# A nanobody against a DUF1292 protein, substitution by substitution

The target was a DUF1292 domain-containing protein.

Target sequence: MDPFNIKTGFGEHEVTLTILPHENGYYKVIYFGGVLGAVRYENDTDLWEVVPPEEVEAGDLPLYQDDLSGDRLKIVLDEETVDEIGEEIEQMINQK

Starting nanobody, numbered sequentially rather than by an antibody scheme: EVQLVESGGGLVQAGGSLRLSCVASGIIPSSNFLAWYRQPPGNERDWVATISDDETYYADSVKGRFTVSRDNAKNTLYLQMNSLEPEDTATYYCWDLTYQIWGQGTLVTVSS

Predicted structure:
């Protein structure tokens, strides 16, 4: 499956994240050219969860580094954010 | 097989401009997820700009000075670099996220 963009809300703001599906069944989350982490739907919990870093295959892209200028919204892959990302991923998968 | 070939690098004085090109070859549909990264001498590869699904994004250090664009008829990604500064000195690489491939790089040297 090809990469795709999702939009997710943070208060009155909206950010675009690029999702890269991985053959191992997880999705890398890319923000401003860097990898924030990866997410996966877990059948045991019936929830989208962060993939432990040791399970994520190293890619060619750098890890995301925060912008010191402070102009970007800070994205943390907490439970609420991962849930929203997961819902957007499901919408994209089901459209195709 | 897809290959990416960058060109347009060179030596330029501070304040100058260059346009980099990245030509994709092989039998492929146009990729929607293309980006420029750069590697300053002795440093890690840094993100510069992305064009994805017709949206463009820029690193803060280059915003307002660099413009990423593409010409689908020529399978070419461009990076227009204006108001160049010595800290822009780096090898510039294009990246295709769909095929997860890099170009060979093109060196840009900005002299003060």

Every structure and every effect on binding described here came from computation, not from an experiment.

## CDR1 and the target's N-terminal segment

The first mutant carried Phe33Trp in the binder's CDR1, where phenylalanine lay against target Pro3, Phe4, Asn5 and Thr18. Predicted affinity was lower than for the starting design. Tryptophan lost touch with Phe4, and the salt bridge from binder Glu55 to target Lys7 disappeared, suggesting that the larger ring shifted the binder.

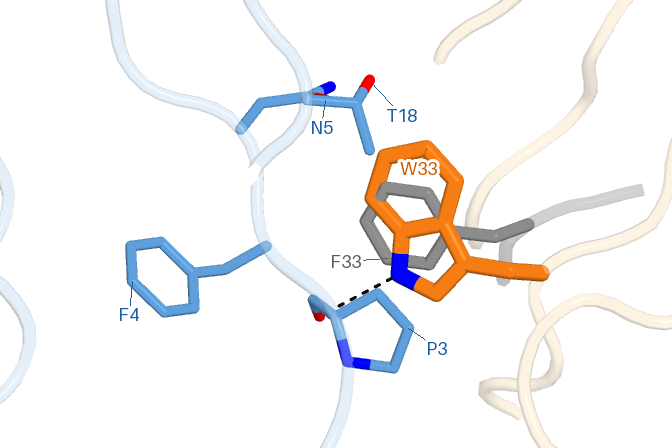
Phe33Trp, with the old side chain in gray, the new one in orange, and target Pro3, Phe4, Asn5 and Thr18 in blue. Dashes in these pictures mark polar contacts in a single prediction; only those that persist from model to model count as bonds in the text.

Phe33His replaced the same phenylalanine with a smaller, polar ring. The modelled interface improved, and this mutant became the current lead. Histidine gave up target Asn5 and Thr18 but stayed against Pro3 and Phe4, adding a hydrogen bond to the Pro3 backbone. That bond probably outweighed the lost packing.

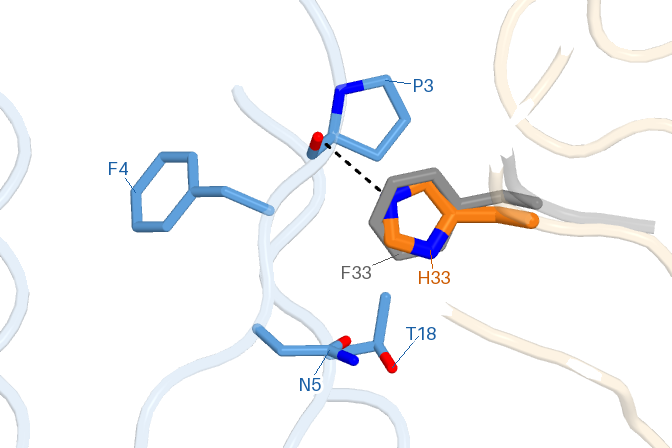
Phe33His beside target Pro3, Phe4, Asn5 and Thr18.

## Around target Pro3 and Phe32

In CDR3, Thr98Asn changed a binder residue that rested on target Pro3. Predicted affinity was essentially unchanged, and the substitution was not kept. Asparagine made the same contact, so either small polar side chain seemed adequate.

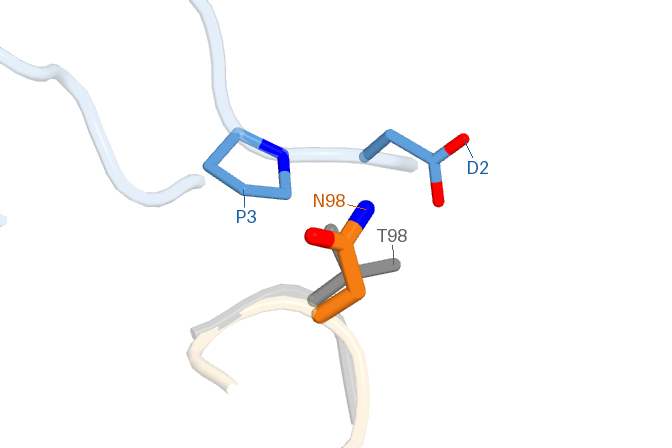
Thr98Asn near target Asp2 and Pro3.

Tyr58Gly removed a CDR2 side chain that only grazed target Phe32 and Arg72. The modelled interface deteriorated. Glycine remained marginally in touch with Phe32, and such faint contacts hardly explained the result. Its flexibility may have loosened this stretch of the binder.

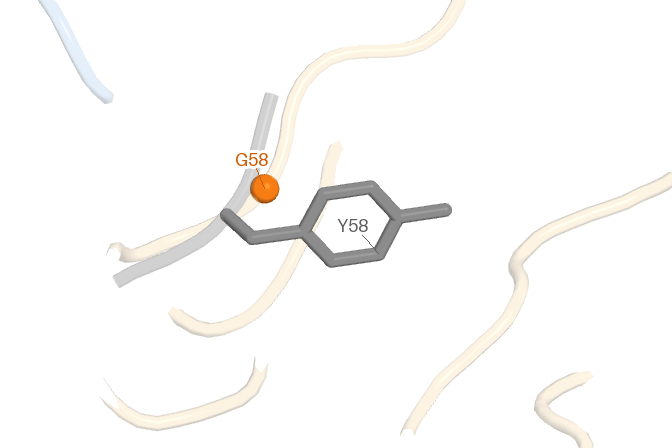
Tyr58Gly, with no target residue close enough to be drawn.

His33Lys put a long, positively charged chain in place of the binder ring that engaged target Pro3 and Phe4. Predicted affinity was far lower. The mutant could not be placed reliably on the target, so its contacts were unknown, but a flexible lysine was plausibly a poor stand-in for a compact ring.

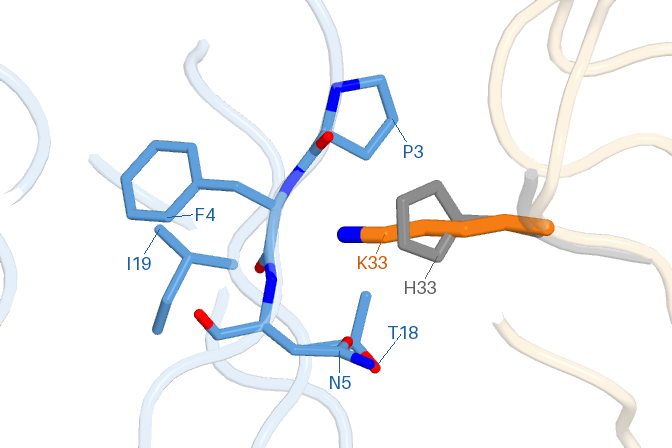
His33Lys laid onto the earlier design's pose, with target Pro3, Phe4, Asn5, Thr18 and Ile19.

Thr98Pro returned to the binder threonine beside target Pro3. The modelled interface deteriorated sharply, and no dependable binding arrangement emerged. Proline restricts the backbone and lacks an amide hydrogen, so it may have distorted CDR3 where asparagine had not.

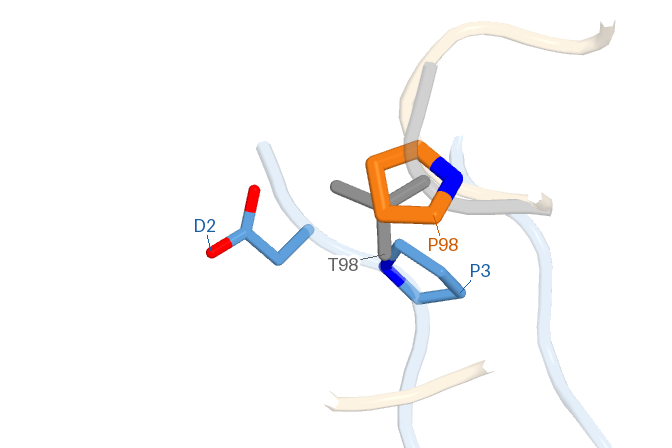
Thr98Pro near target Asp2 and Pro3.

Tyr57Phe took the hydroxyl off a CDR2 ring that lay against target Thr16 and Phe32. Predicted affinity was higher, and the substitution joined His33 in the current lead. Phenylalanine kept both contacts, leaving the gain without an obvious structural cause. The tyrosine's hydrogen bond to Thr16 in the starting design had already gone by this stage, so removing the hydroxyl may have spared the cost of burying an unpaired polar group.

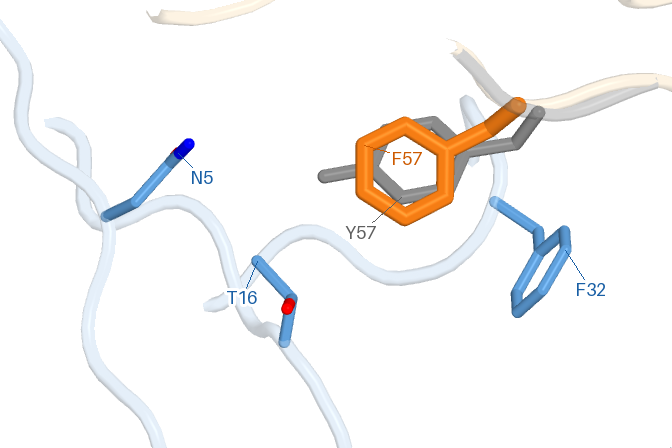
Tyr57Phe with target Asn5, Thr16 and Phe32.

His33Tyr placed a longer aromatic side chain where the binder's histidine bonded to the backbone of target Pro3 and touched Phe4. Predicted affinity fell far below that of the current lead. Tyrosine packed only against target Thr18, and binder Phe57 lost target Thr16. New hydrogen bonds, from binder Asp53 to target Asn5 and binder Trp102 to target Asp60, did not compensate. Tyrosine was probably too long to sit where histidine had.

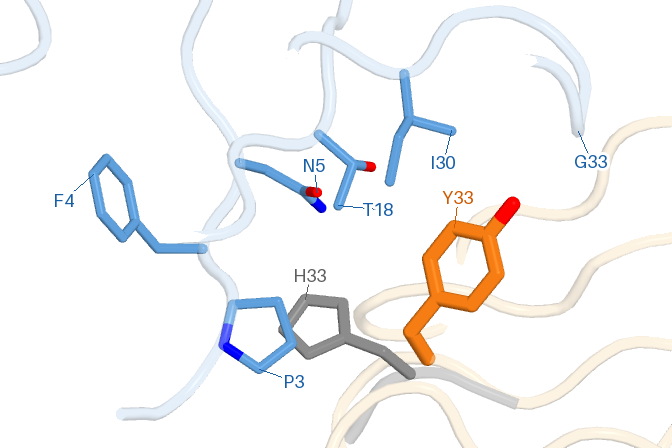
His33Tyr among target Pro3, Phe4, Asn5, Thr18, Ile30 and Gly33.

## CDR3 and the target's Leu20 and Leu61

Trp95Phe reduced the size of a binder ring that covered target Asp60 and Leu61. The modelled interface deteriorated greatly. Phenylalanine reached only Leu61, and packing was also lost between binder His33, Phe57 and Leu97 and target Phe4, Phe32 and Leu20, respectively. Such scattered losses suggested that tryptophan helped seat the whole binder.

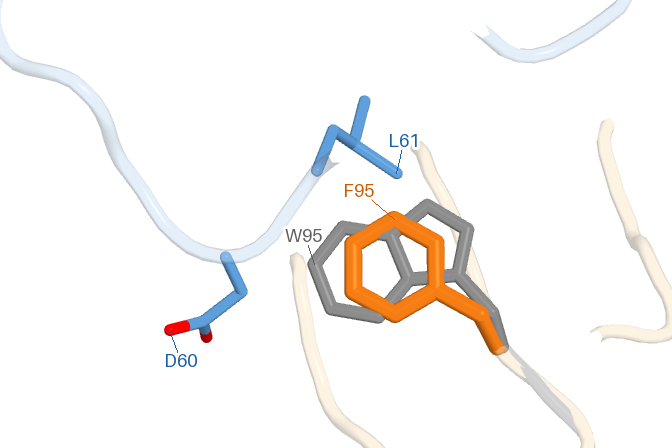
Trp95Phe beside target Asp60 and Leu61.

Trp95Arg exchanged the same tryptophan, next to target Asp60 and Leu61, for a positive side chain. Predicted affinity was much lower, and the complex could not be modelled with confidence. Although arginine can pair with aspartate, this site appeared to depend on a broad, largely nonpolar surface.

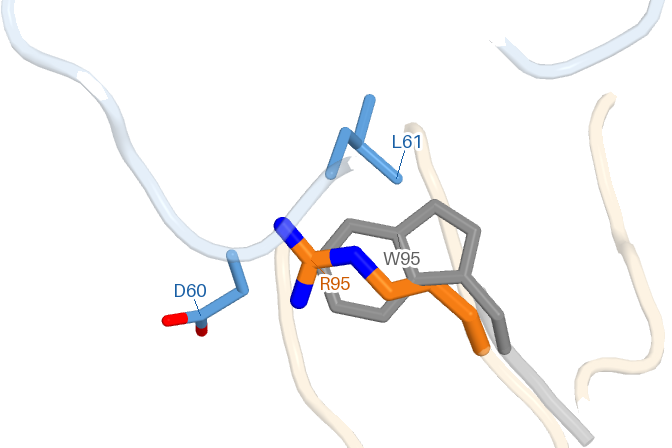
Trp95Arg beside target Asp60 and Leu61.

Leu97Val shortened a binder side chain that spanned target Pro3, Leu20 and Ile30. The result was a far lower predicted affinity. Valine retained only Pro3. It is also hydrophobic, but it branches closer to the backbone and apparently could not reach across this nonpolar patch.

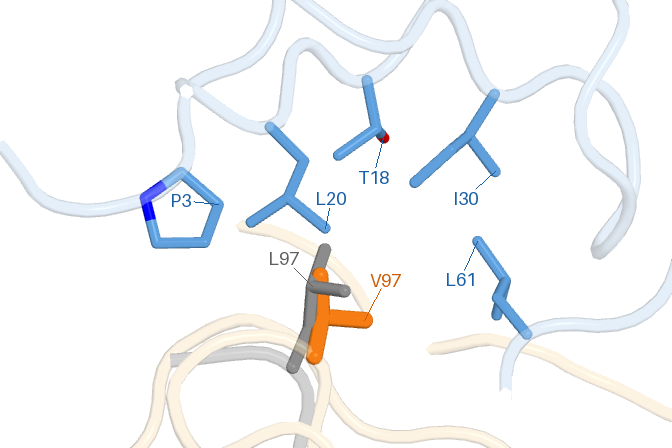
Leu97Val with target Pro3, Thr18, Leu20, Ile30 and Leu61.

## CDR1 and CDR2 along target Pro3 to Lys7

His33Gln swapped the binder ring on target Pro3 and Phe4 for a flexible amide. The modelled interface deteriorated severely. Glutamine turned to target Thr18, touching it and forming a hydrogen bond, while binder Leu97 lost target Leu20 and binder Thr98 lost target Pro3. Hydrogen bonding alone seemed insufficient without a ring that fitted against Pro3.

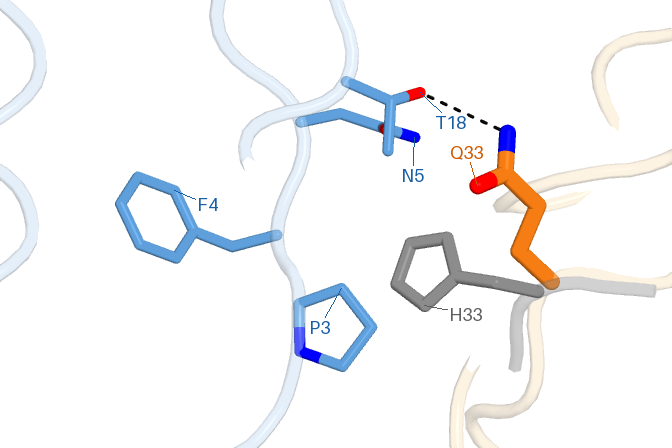
His33Gln beside target Pro3, Phe4, Asn5 and Thr18.

Ser52Val altered a CDR2 serine that was hydrogen-bonded to target Asn5 through both backbone and side chain. Predicted affinity dropped steeply. Valine kept the backbone bond and touched Asn5, but the side-chain bond was gone, and binder His33 lost its bond to target Pro3 and its contact with Phe4. The small hydroxyl probably provided both a partner for Asn5 and room for the histidine.

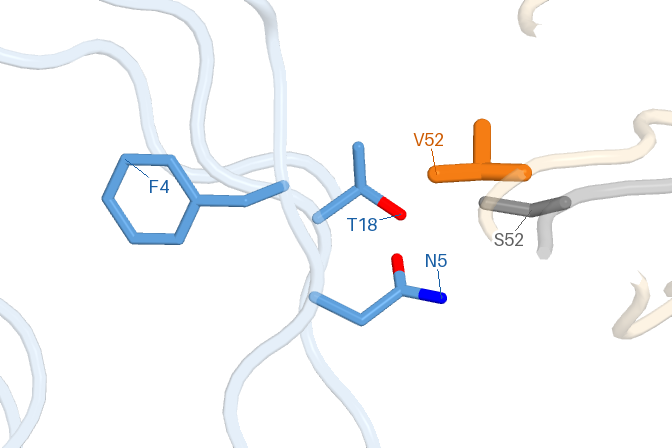
Ser52Val with target Phe4, Asn5 and Thr18.

Asp53Glu lengthened a binder side chain that scarcely reached target Asn5. The modelled interface improved, and Glu53 was carried forward with His33 and Phe57 in the current lead. Glutamate lay against Asn5 and formed a hydrogen bond to its backbone. With the charge unchanged, the extra methylene's reach was the likely cause.

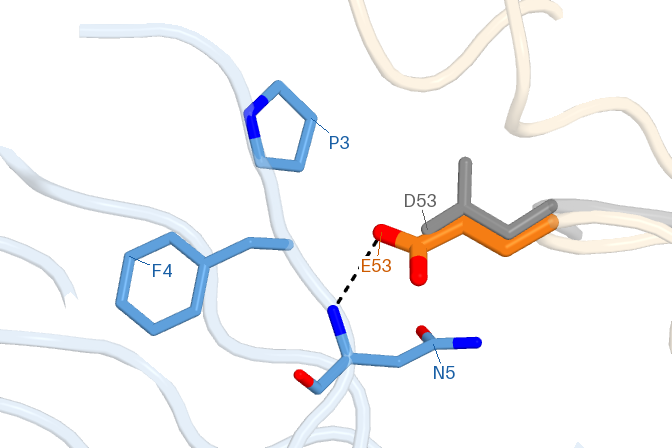
Asp53Glu near target Pro3, Phe4 and Asn5.

Glu55Tyr replaced a binder glutamate that formed a salt bridge with target Lys7 and both touched and hydrogen-bonded to Thr16. This mutant had a much lower predicted affinity. Tyrosine packed against Lys7 and formed a hydrogen bond with it, but lost Thr16. A neutral ring apparently could not replace a carboxylate that paired with the lysine's charge while also holding the threonine.

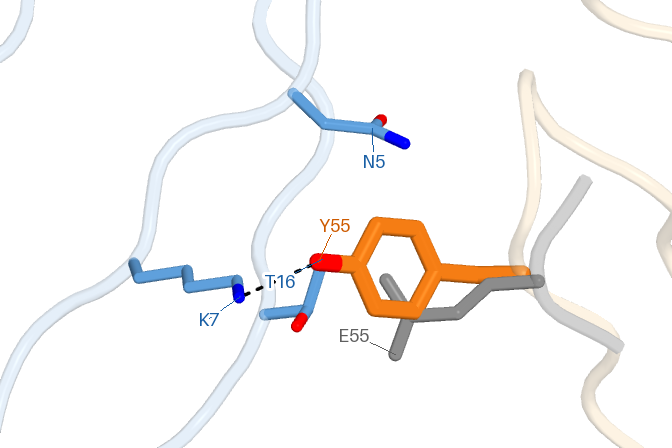
Glu55Tyr with target Asn5, Lys7 and Thr16.

Asp54Gly removed a CDR2 side chain that had no persistent contact with the target. The modelled interface neither improved nor deteriorated appreciably, and the current lead kept aspartate. Glycine made no lasting contact either, consistent with a position that contributed little to the interface.

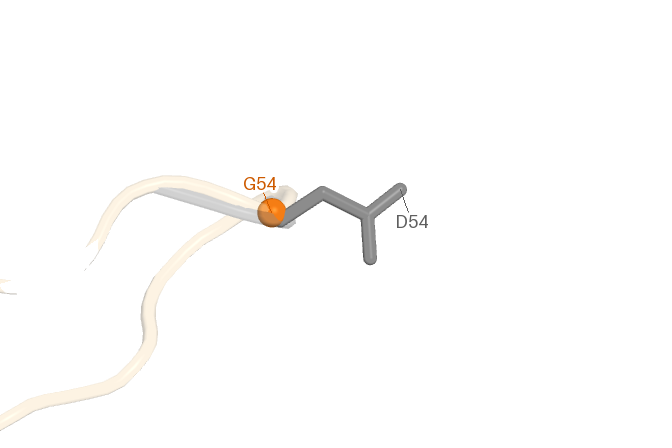
Asp54Gly, with no target residue near enough to be shown.

Ser52Val was then made with Glu53 alongside, again replacing the binder serine that bonded to target Asn5. Predicted affinity was far lower here too. Valine kept the backbone bond and touched target Phe4 and Asn5, and some new packing appeared nearby. However, binder His33 again lost its bond to target Pro3 and its contact with Phe4, and binder Tyr37 no longer packed against target Gly33. Added packing seemed a poor exchange for well-placed hydrogen bonds.

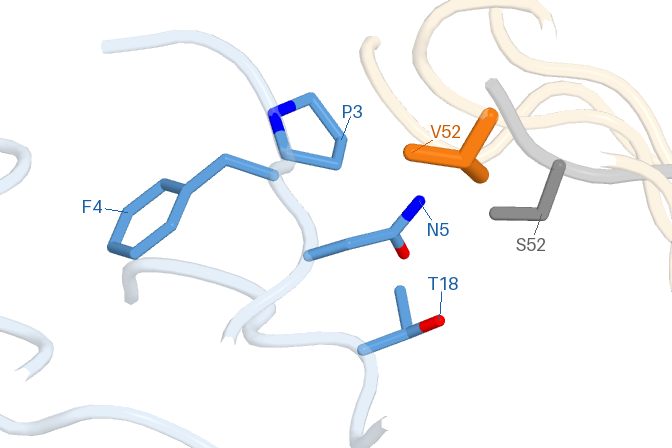
Ser52Val with target Pro3, Phe4, Asn5 and Thr18.

## The whole interface

The best design overall combined Phe33His, Tyr57Phe and Asp53Glu. Its predicted affinity was far higher than that of the starting nanobody, and its interface was modelled with confidence.

Final sequence: EVQLVESGGGLVQAGGSLRLSCVASGIIPSSNHLAWYRQPPGNERDWVATISEDETFYADSVKGRFTVSRDNAKNTLYLQMNSLEPEDTATYYCWDLTYQIWGQGTLVTVSS

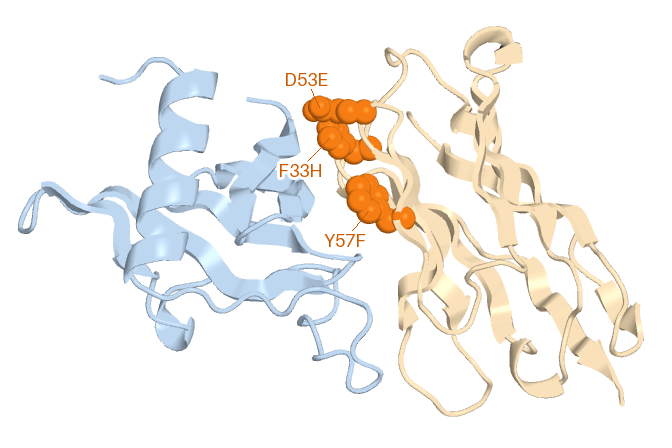
The final complex, with the target in pale blue, the binder in pale orange and the side chains that differ from the start as orange spheres.

Along the target's Pro3 to Lys7 segment, the predictions favored precisely sized polar side chains. Binder position 33 did best with histidine, a compact ring that bonded to the target backbone. Binder Ser52 and the longer acid Glu53 suited target Asn5, while binder Glu55 supplied a negative charge for target Lys7.

Elsewhere they favored nonpolar side chains with enough reach: binder Phe57 against target Thr16 and Phe32, binder Trp95 over target Asp60 and Leu61, and binder Leu97 across target Pro3, Leu20 and Ile30. The binder's framework residues Tyr37, Trp47 and Trp102 also met the target loops around Gly33 and Leu61, but they were never varied, so their preferences remained untested.

Binder position 54 tolerated glycine, and position 98 asparagine. The predictions argued against larger rings or flexible chains at 33, valine at 52, tyrosine in place of the acid at 55, glycine at 58, a smaller ring or arginine at 95, a shorter side chain at 97 and proline at 98.